# Shaping a minibinder against a bacterial sorting domain

The target is a secretion system C-terminal sorting domain-containing protein from Nonlabens spongiae, possibly just one domain of it.

Target sequence: MNISGLQAGDVELTITNLLGQLVIETKEMSGNGQVAISGVNSFKAGIYHVTILQNEQSTSKKIVIK

The starting design is an 86-residue minibinder: SPLSRRQRRRKRRILRIVYRILRRRLGREAAEEYMEGFPIELREATDVAEEIRAIRTLATIVALEEDGEEAARELREAADELEAEQ

A model of the two together, with the target as the first chain:
Amino acid sequence: MNISGLQAGDVELTITNLLGQLVIETKEMSGNGQVAISGVNSFKAGIYHVTILQNEQSTSKKIVIK
Amino acid sequence: SPLSRRQRRRKRRILRIVYRILRRRLGREAAEEYMEGFPIELREATDVAEEIRAIRTLATIVALEEDGEEAARELREAADELEAEQ
Repeated sequence: MNISGLQAGDVELTITNLLGQLVIETKEMSGNGQVAISGVNSFKAGIYHVTILQNEQSTSKKIVIK
Repeated sequence: SPLSRRQRRRKRRILRIVYRILRRRLGREAAEEYMEGFPIELREATDVAEEIRAIRTLATIVALEEDGEEAARELREAADELEAEQ
């Protein structure tokens, strides 16, 4: 899965389920404004909150796994 | 993991409230999409504090939707009411 609309540079990604349980915490490098998240195919069905931290600014996204 | 009768009743109430809010504010299609996942997550909650957290986290995610702010506010109010009942 790709997350787009990022600046170039280091990106911290945190993915939690609705209970706040950590599923993924990783640091990646964005060179073209995108990062790929591996391992999403192994997520249990559910709704996940993605926190993206870059340059001391955070944004949120939703992932739905069916 | 087995749930008590009281726990099952509370979860069903939460599901009804959440679905009603989502359907009213986001429409049936969006509400049904959320209801494919939210009950699964809610079932994993072991106490009311985790249930309240699930509603609040859902509200945060719903606020990301176009025109989702009212639904998110109502979800947070529902979580606040549940918390006040404890």

The site spans target strands bearing G46, I47, H49 and S60 to K62, and target loops bearing L18, L19, K44, A45 and K66. The binder faces it with helices 2 and 3. Below, target residues are always labelled as such, and all others belong to the binder.

Nothing here has been tested at the bench: structures and binding effects alike are computed. Each variant is made from, and compared with, the current lead, the best design so far.

## Helix 2 and the target strands

The first variant combines G37A and E41Q and is a better predicted binder. G37 only grazes target G46 and I47, whereas alanine's methyl group rests against both. Q41 keeps the glutamate's contacts with target L18 and G46, adds packing on target I47, and hydrogen bonds to that residue's backbone. An amide can donate a hydrogen bond where a carboxylate cannot, although either edit could account for the gain. This variant becomes the current lead.

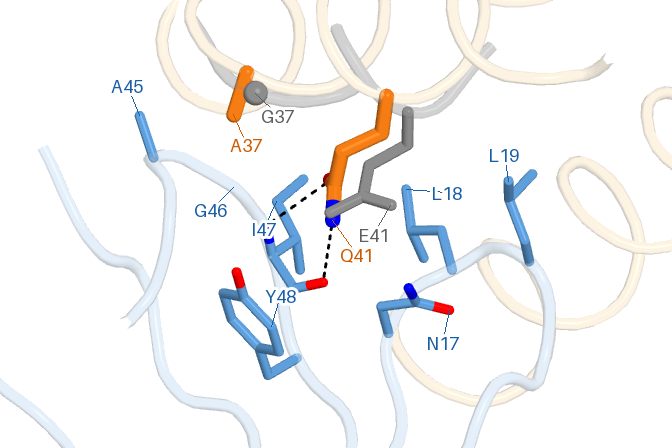
G37A and E41Q beside target L18, G46 and I47, with old side chains gray, new ones orange and target residues blue. These views use one predicted model apiece and draw its polar contacts as dashes; the text counts only contacts that most of the models share.

E44D is predicted to be neutral. The shorter acid gives up a salt bridge to target K44 and only brushes target L19 and K44, which suggests that this bridge contributes little. The edit is not kept.

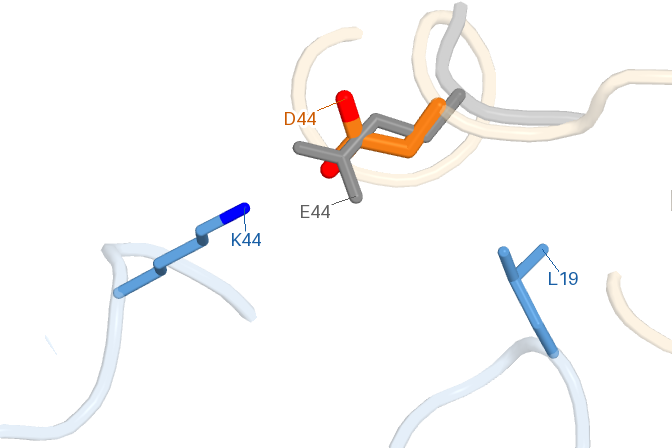
E44D near target L19 and K44.

Pairing E44H with L64Q gives a poorer predicted binder. Histidine also loses the bridge to target K44. On helix 3, L64 lies against target S60 and K61, while glutamine retains only the serine, and T60 loses contact with target H49. Since E44D shed the bridge harmlessly, replacing the leucine is the likelier cause.

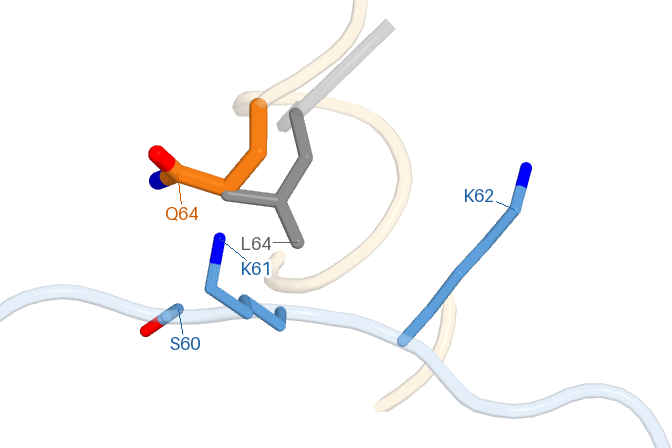
L64Q beside target S60, K61 and K62.

## Along helix 3

A54V is predicted to be beneficial. Alanine reaches only target L18, while the branched valine meets both target L18 and L19, plausibly burying more of this hydrophobic loop. The gain comes despite the loss of Y34's hydrogen bond to target K62 and T60's contact with target H49. V54 joins the current lead.

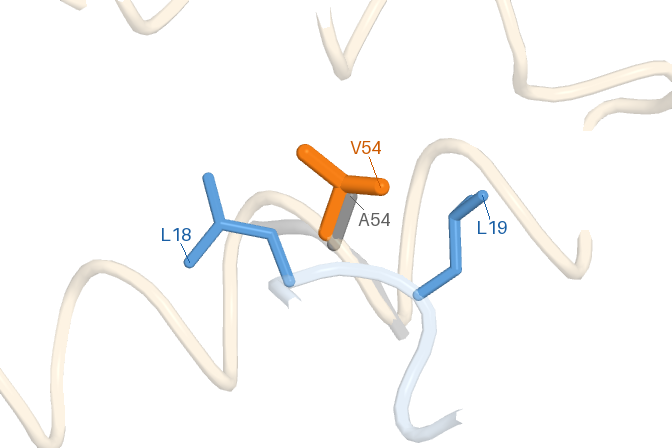
A54V against target L18 and L19.

Together, L64W and E65M are predicted to be deleterious. Tryptophan trades the leucine's contact with target K61 for target T59 and hydrogen bonds to target S60. Just past helix 3, E65 forms a salt bridge with target K62, whereas uncharged methionine finds no stable partner. I61 also loses its packing against target I47. Either edit could be responsible.

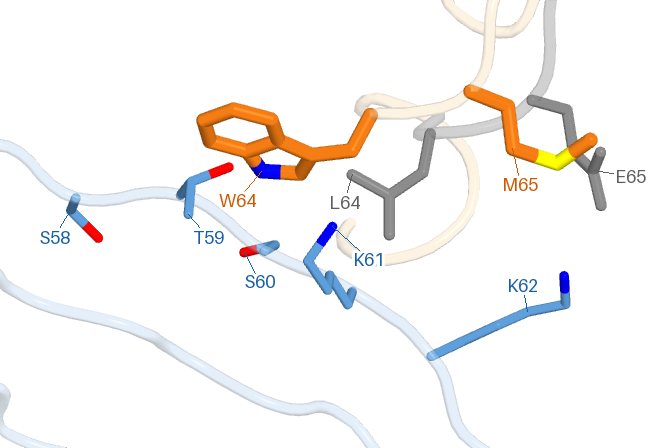
L64W and E65M alongside target T59, S60, K61 and K62.

With Q41Y and V54W, the design is a far poorer predicted binder. Both aromatics keep their predecessors' contacts, including the hydrogen bond to the backbone of target I47. Around them, some contacts appear, but Y34 parts from target I47, F38 from target L18 and R53 from target L19. The larger rings may be displacing their neighbours.

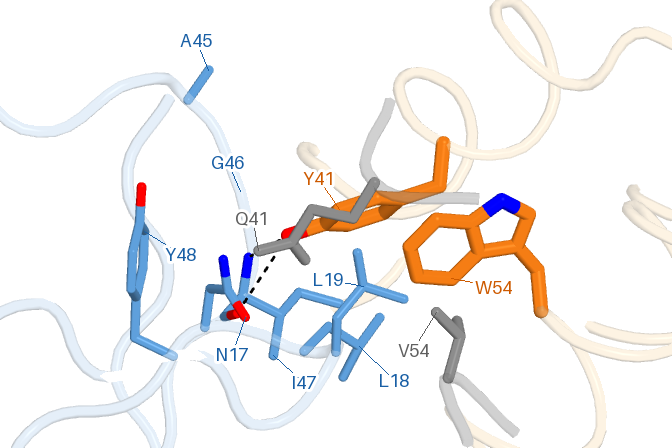
Q41Y and V54W near target L18, L19, G46 and I47.

The charge reversal E65K is predicted to be deleterious. The salt bridge to target K62 disappears, the new lysine makes no lasting contact, and Y34 stops packing against that same target residue. As a lone edit, it suggests that an acid suits this positively charged partner better than a base does.

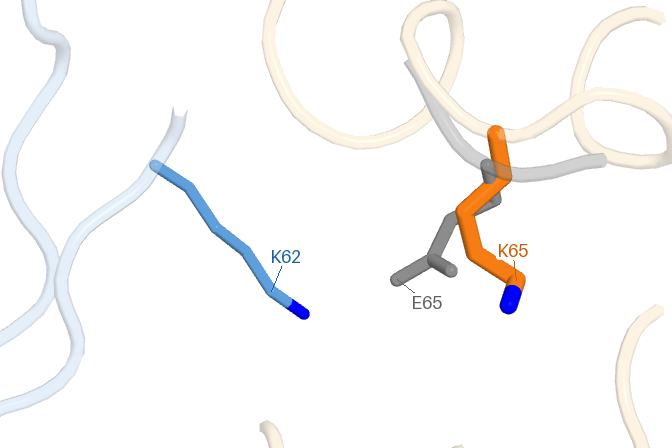
E65K near target K62.

## Around target G46 and I47

A variant carrying A37L and D47G is a better predicted binder. Leucine keeps the alanine's contacts with target G46 and I47 and extends to target A45. Y34 regains its hydrogen bond to target K62, though it no longer packs there, and T60 returns to target H49. Binder position 47 sits in a loop with no consistent target contact before or after, so leucine's wider coverage is the more visible explanation, but glycine could help indirectly. Both edits pass into the current lead.

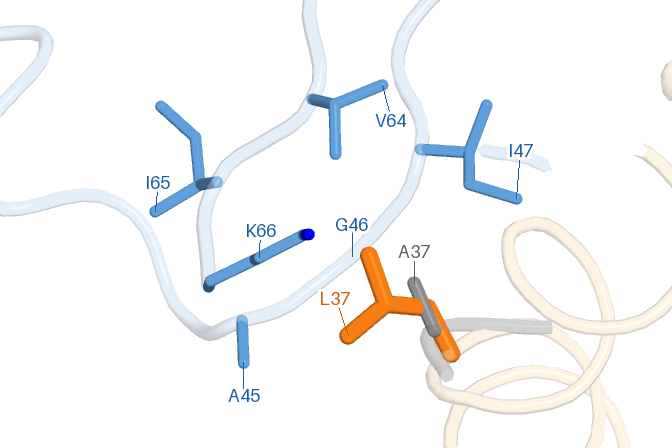
A37L beside target A45, G46 and I47.

Q41I plus R53A is predicted to be deleterious. Isoleucine touches the same residues as glutamine but has no polar group for the backbone of target I47. Alanine gives up the long arginine's contact with target L19. E50 also leaves target L19, and T57 loses its hydrogen bond to the backbone of target L18, so the cost may be shared.

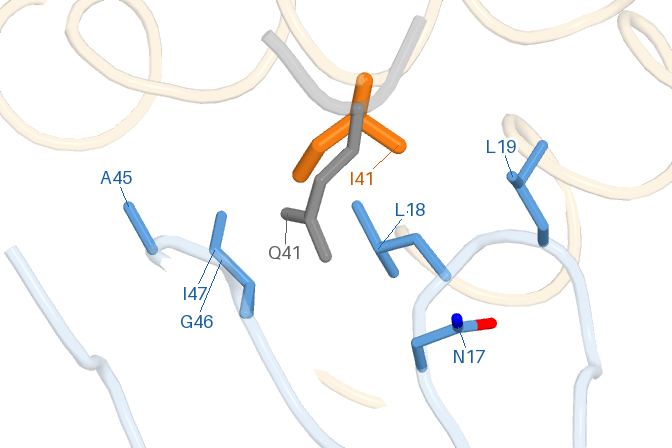
Q41I among target L18, G46 and I47.

Combining Q41L and L64N yields a much poorer predicted binder. Leucine at 41 likewise preserves the packing without the backbone hydrogen bond. The short, polar N64 scarcely reaches target S60, where L64 covered target S60 and K61, and L37 slips off target A45. Weakening separate parts of the interface at once may explain the size of the drop.

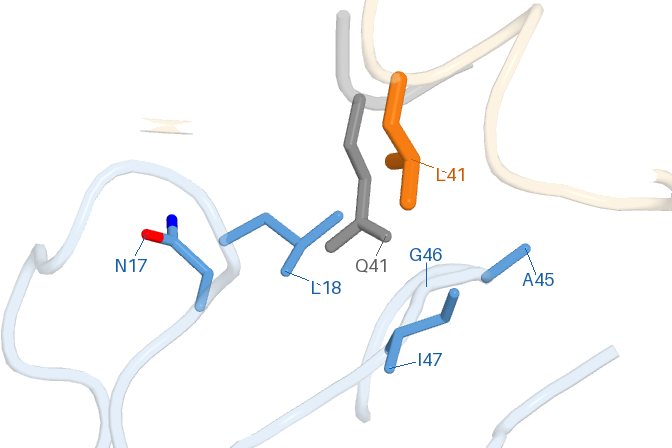
Q41L next to target L18, G46 and I47.

## Facing target S60 to K62

P2S with L64E is predicted to be deleterious. Neither proline nor serine at loop position 2 holds a target contact. Glutamate at 64 stays against target S60 and hydrogen bonds to it, but loses target K61, while T60 loses target H49. The new polar bond apparently does not make up for leucine's packing.

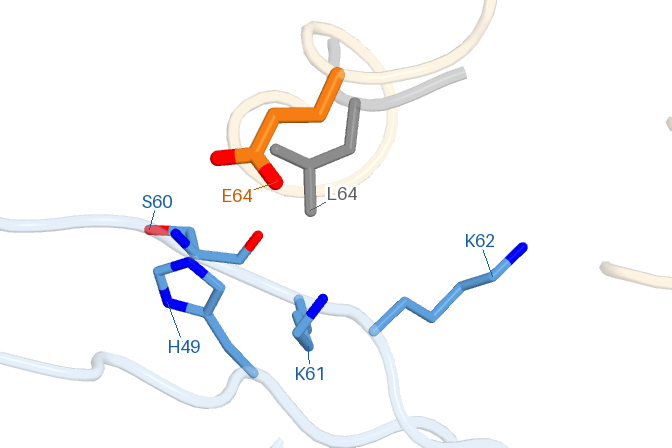
L64E with target H49, S60, K61 and K62.

When L64E is paired with E50N instead, the result is again a poorer predicted binder. Asparagine at 50, on helix 3, lies against target L19 just as glutamate did. E64 hydrogen bonds to target S60 but retains none of the leucine's packing. The shared edit is the natural suspect, though it is never tried alone.

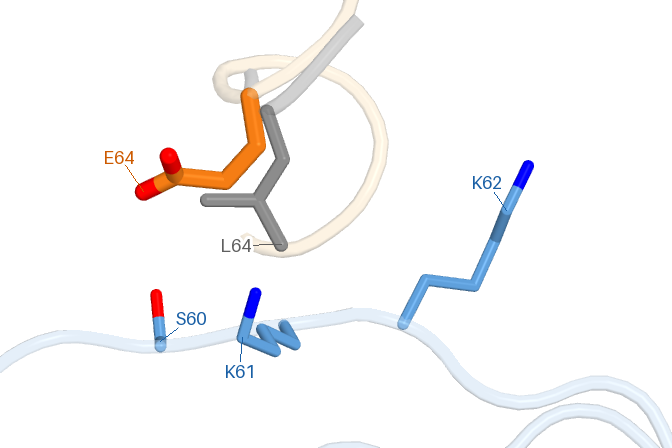
L64E facing target S60, K61 and K62.

L37G and I61V are jointly predicted to be deleterious. Glycine loses target A45 and only skims target G46 and I47. Valine, a carbon smaller than isoleucine, keeps target H49 and K62 but no longer reaches target I47. Both edits withdraw nonpolar surface from target I47, which probably outweighs gains such as I40 meeting target A45.

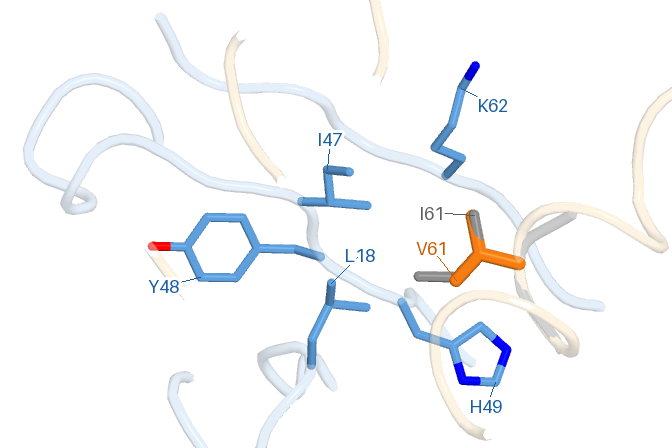
I61V near target I47, H49 and K62.

## The target's leucine loop and neighbouring strands

For R53Q, the predicted effect is neutral. Glutamine rests on target L19 as arginine does, suggesting that this contact depends more on side-chain reach than on charge. The current lead keeps R53.

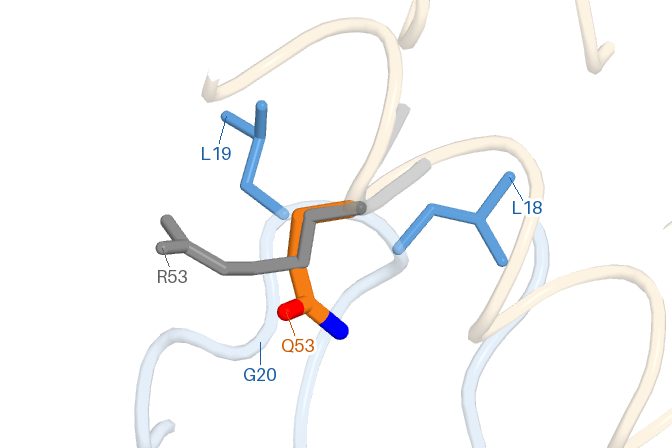
R53Q beside target L18, L19 and G20.

Q41H alone makes a poorer predicted binder. Histidine preserves the hydrogen bond to the backbone of target I47 and the contacts with target L18 and G46, but stops packing against target I47. The bond by itself seems insufficient, and a rigid ring may fit less well than a flexible amide.

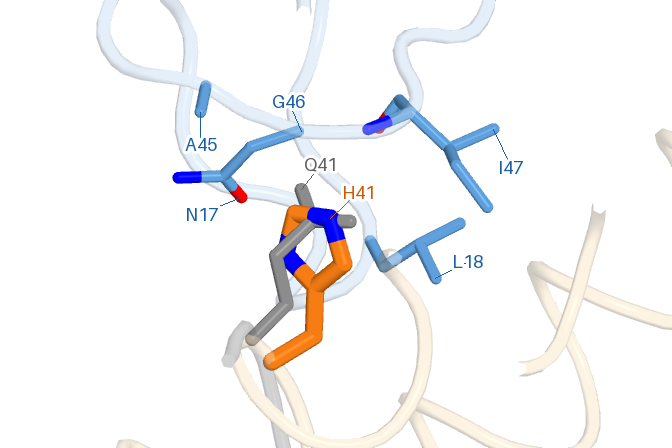
Q41H beside target L18, G46 and I47.

Q41H together with L64K is predicted to be strongly deleterious. Here histidine retains all of glutamine's contacts, so lost packing is not a consistent account of its effect. Lysine barely reaches target S60 and places a positive charge near target K61 and K62. L37 also loses target A45, and I61 loses target I47. The larger drop than with Q41H alone points to an added cost from L64K.

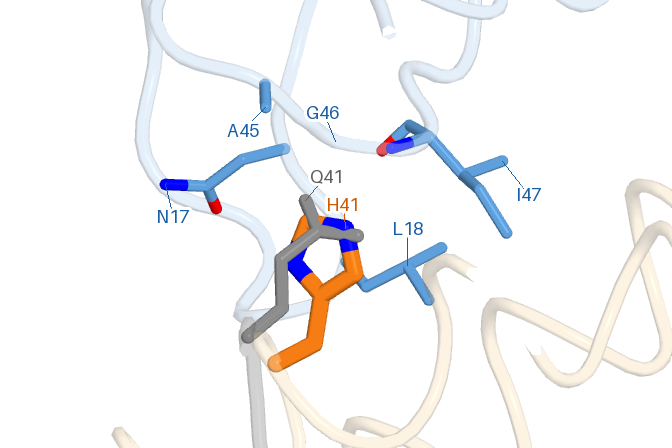
Q41H near target L18, A45, G46 and I47.

The pair L58A and E65D is predicted to be neutral. Position 58, on helix 3, makes only glancing contact with target L18 as either leucine or alanine. Aspartate maintains the salt bridge to target K62, so charge appears to matter more than length at 65. Neither edit is carried forward.

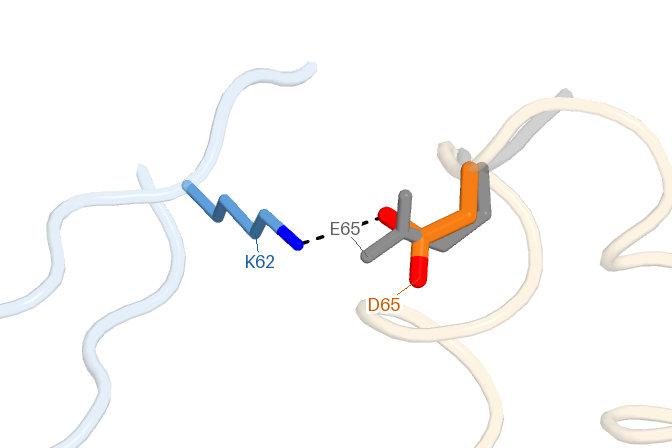
E65D facing target K62.

## The whole interface

The best design overall carries G37L, E41Q, D47G and A54V relative to the start. It is a far better predicted binder than the starting design, and its interface is modelled with confidence.

Final sequence: SPLSRRQRRRKRRILRIVYRILRRRLGREAAEEYMELFPIQLREATGVAEEIRVIRTLATIVALEEDGEEAARELREAADELEAEQ

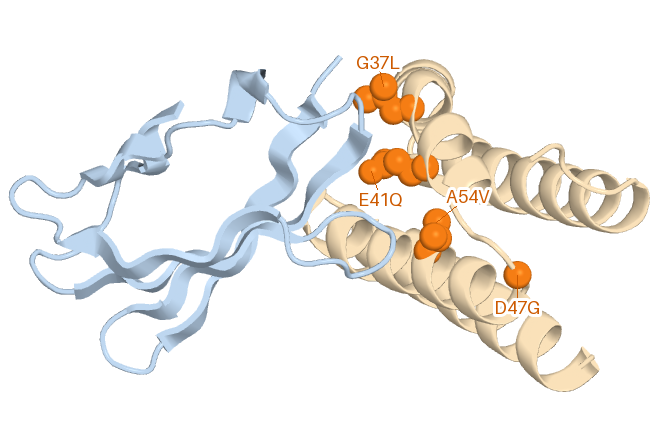
The final complex, with the target pale blue, the binder pale orange and side chains that differ from the start as orange spheres.

The predictions favor moderately sized hydrophobic side chains over the target's nonpolar patches: leucine at 37 across target A45 to I47, valine at 54 against target L18 and L19, and isoleucine at 61 reaching target I47. Leucine is also preferred at 64, along target S60 and K61. Every variant replacing it is a poorer predicted binder, although each carries a second edit.

Among polar positions, the predictions favor glutamine at 41, which combines packing with a hydrogen bond to the backbone of target I47, and an acid at 65 for target K62. Y34, E36, F38, T57 and T60 add modelled contacts but are never edited, while positions 44, 53 and 58 tolerate some change.

The predictions argue against stripping side chains away from target I47, placing large aromatics at 41 and 54 together, exchanging the leucine at 64 for a polar or charged residue, and setting a positive charge opposite target K62.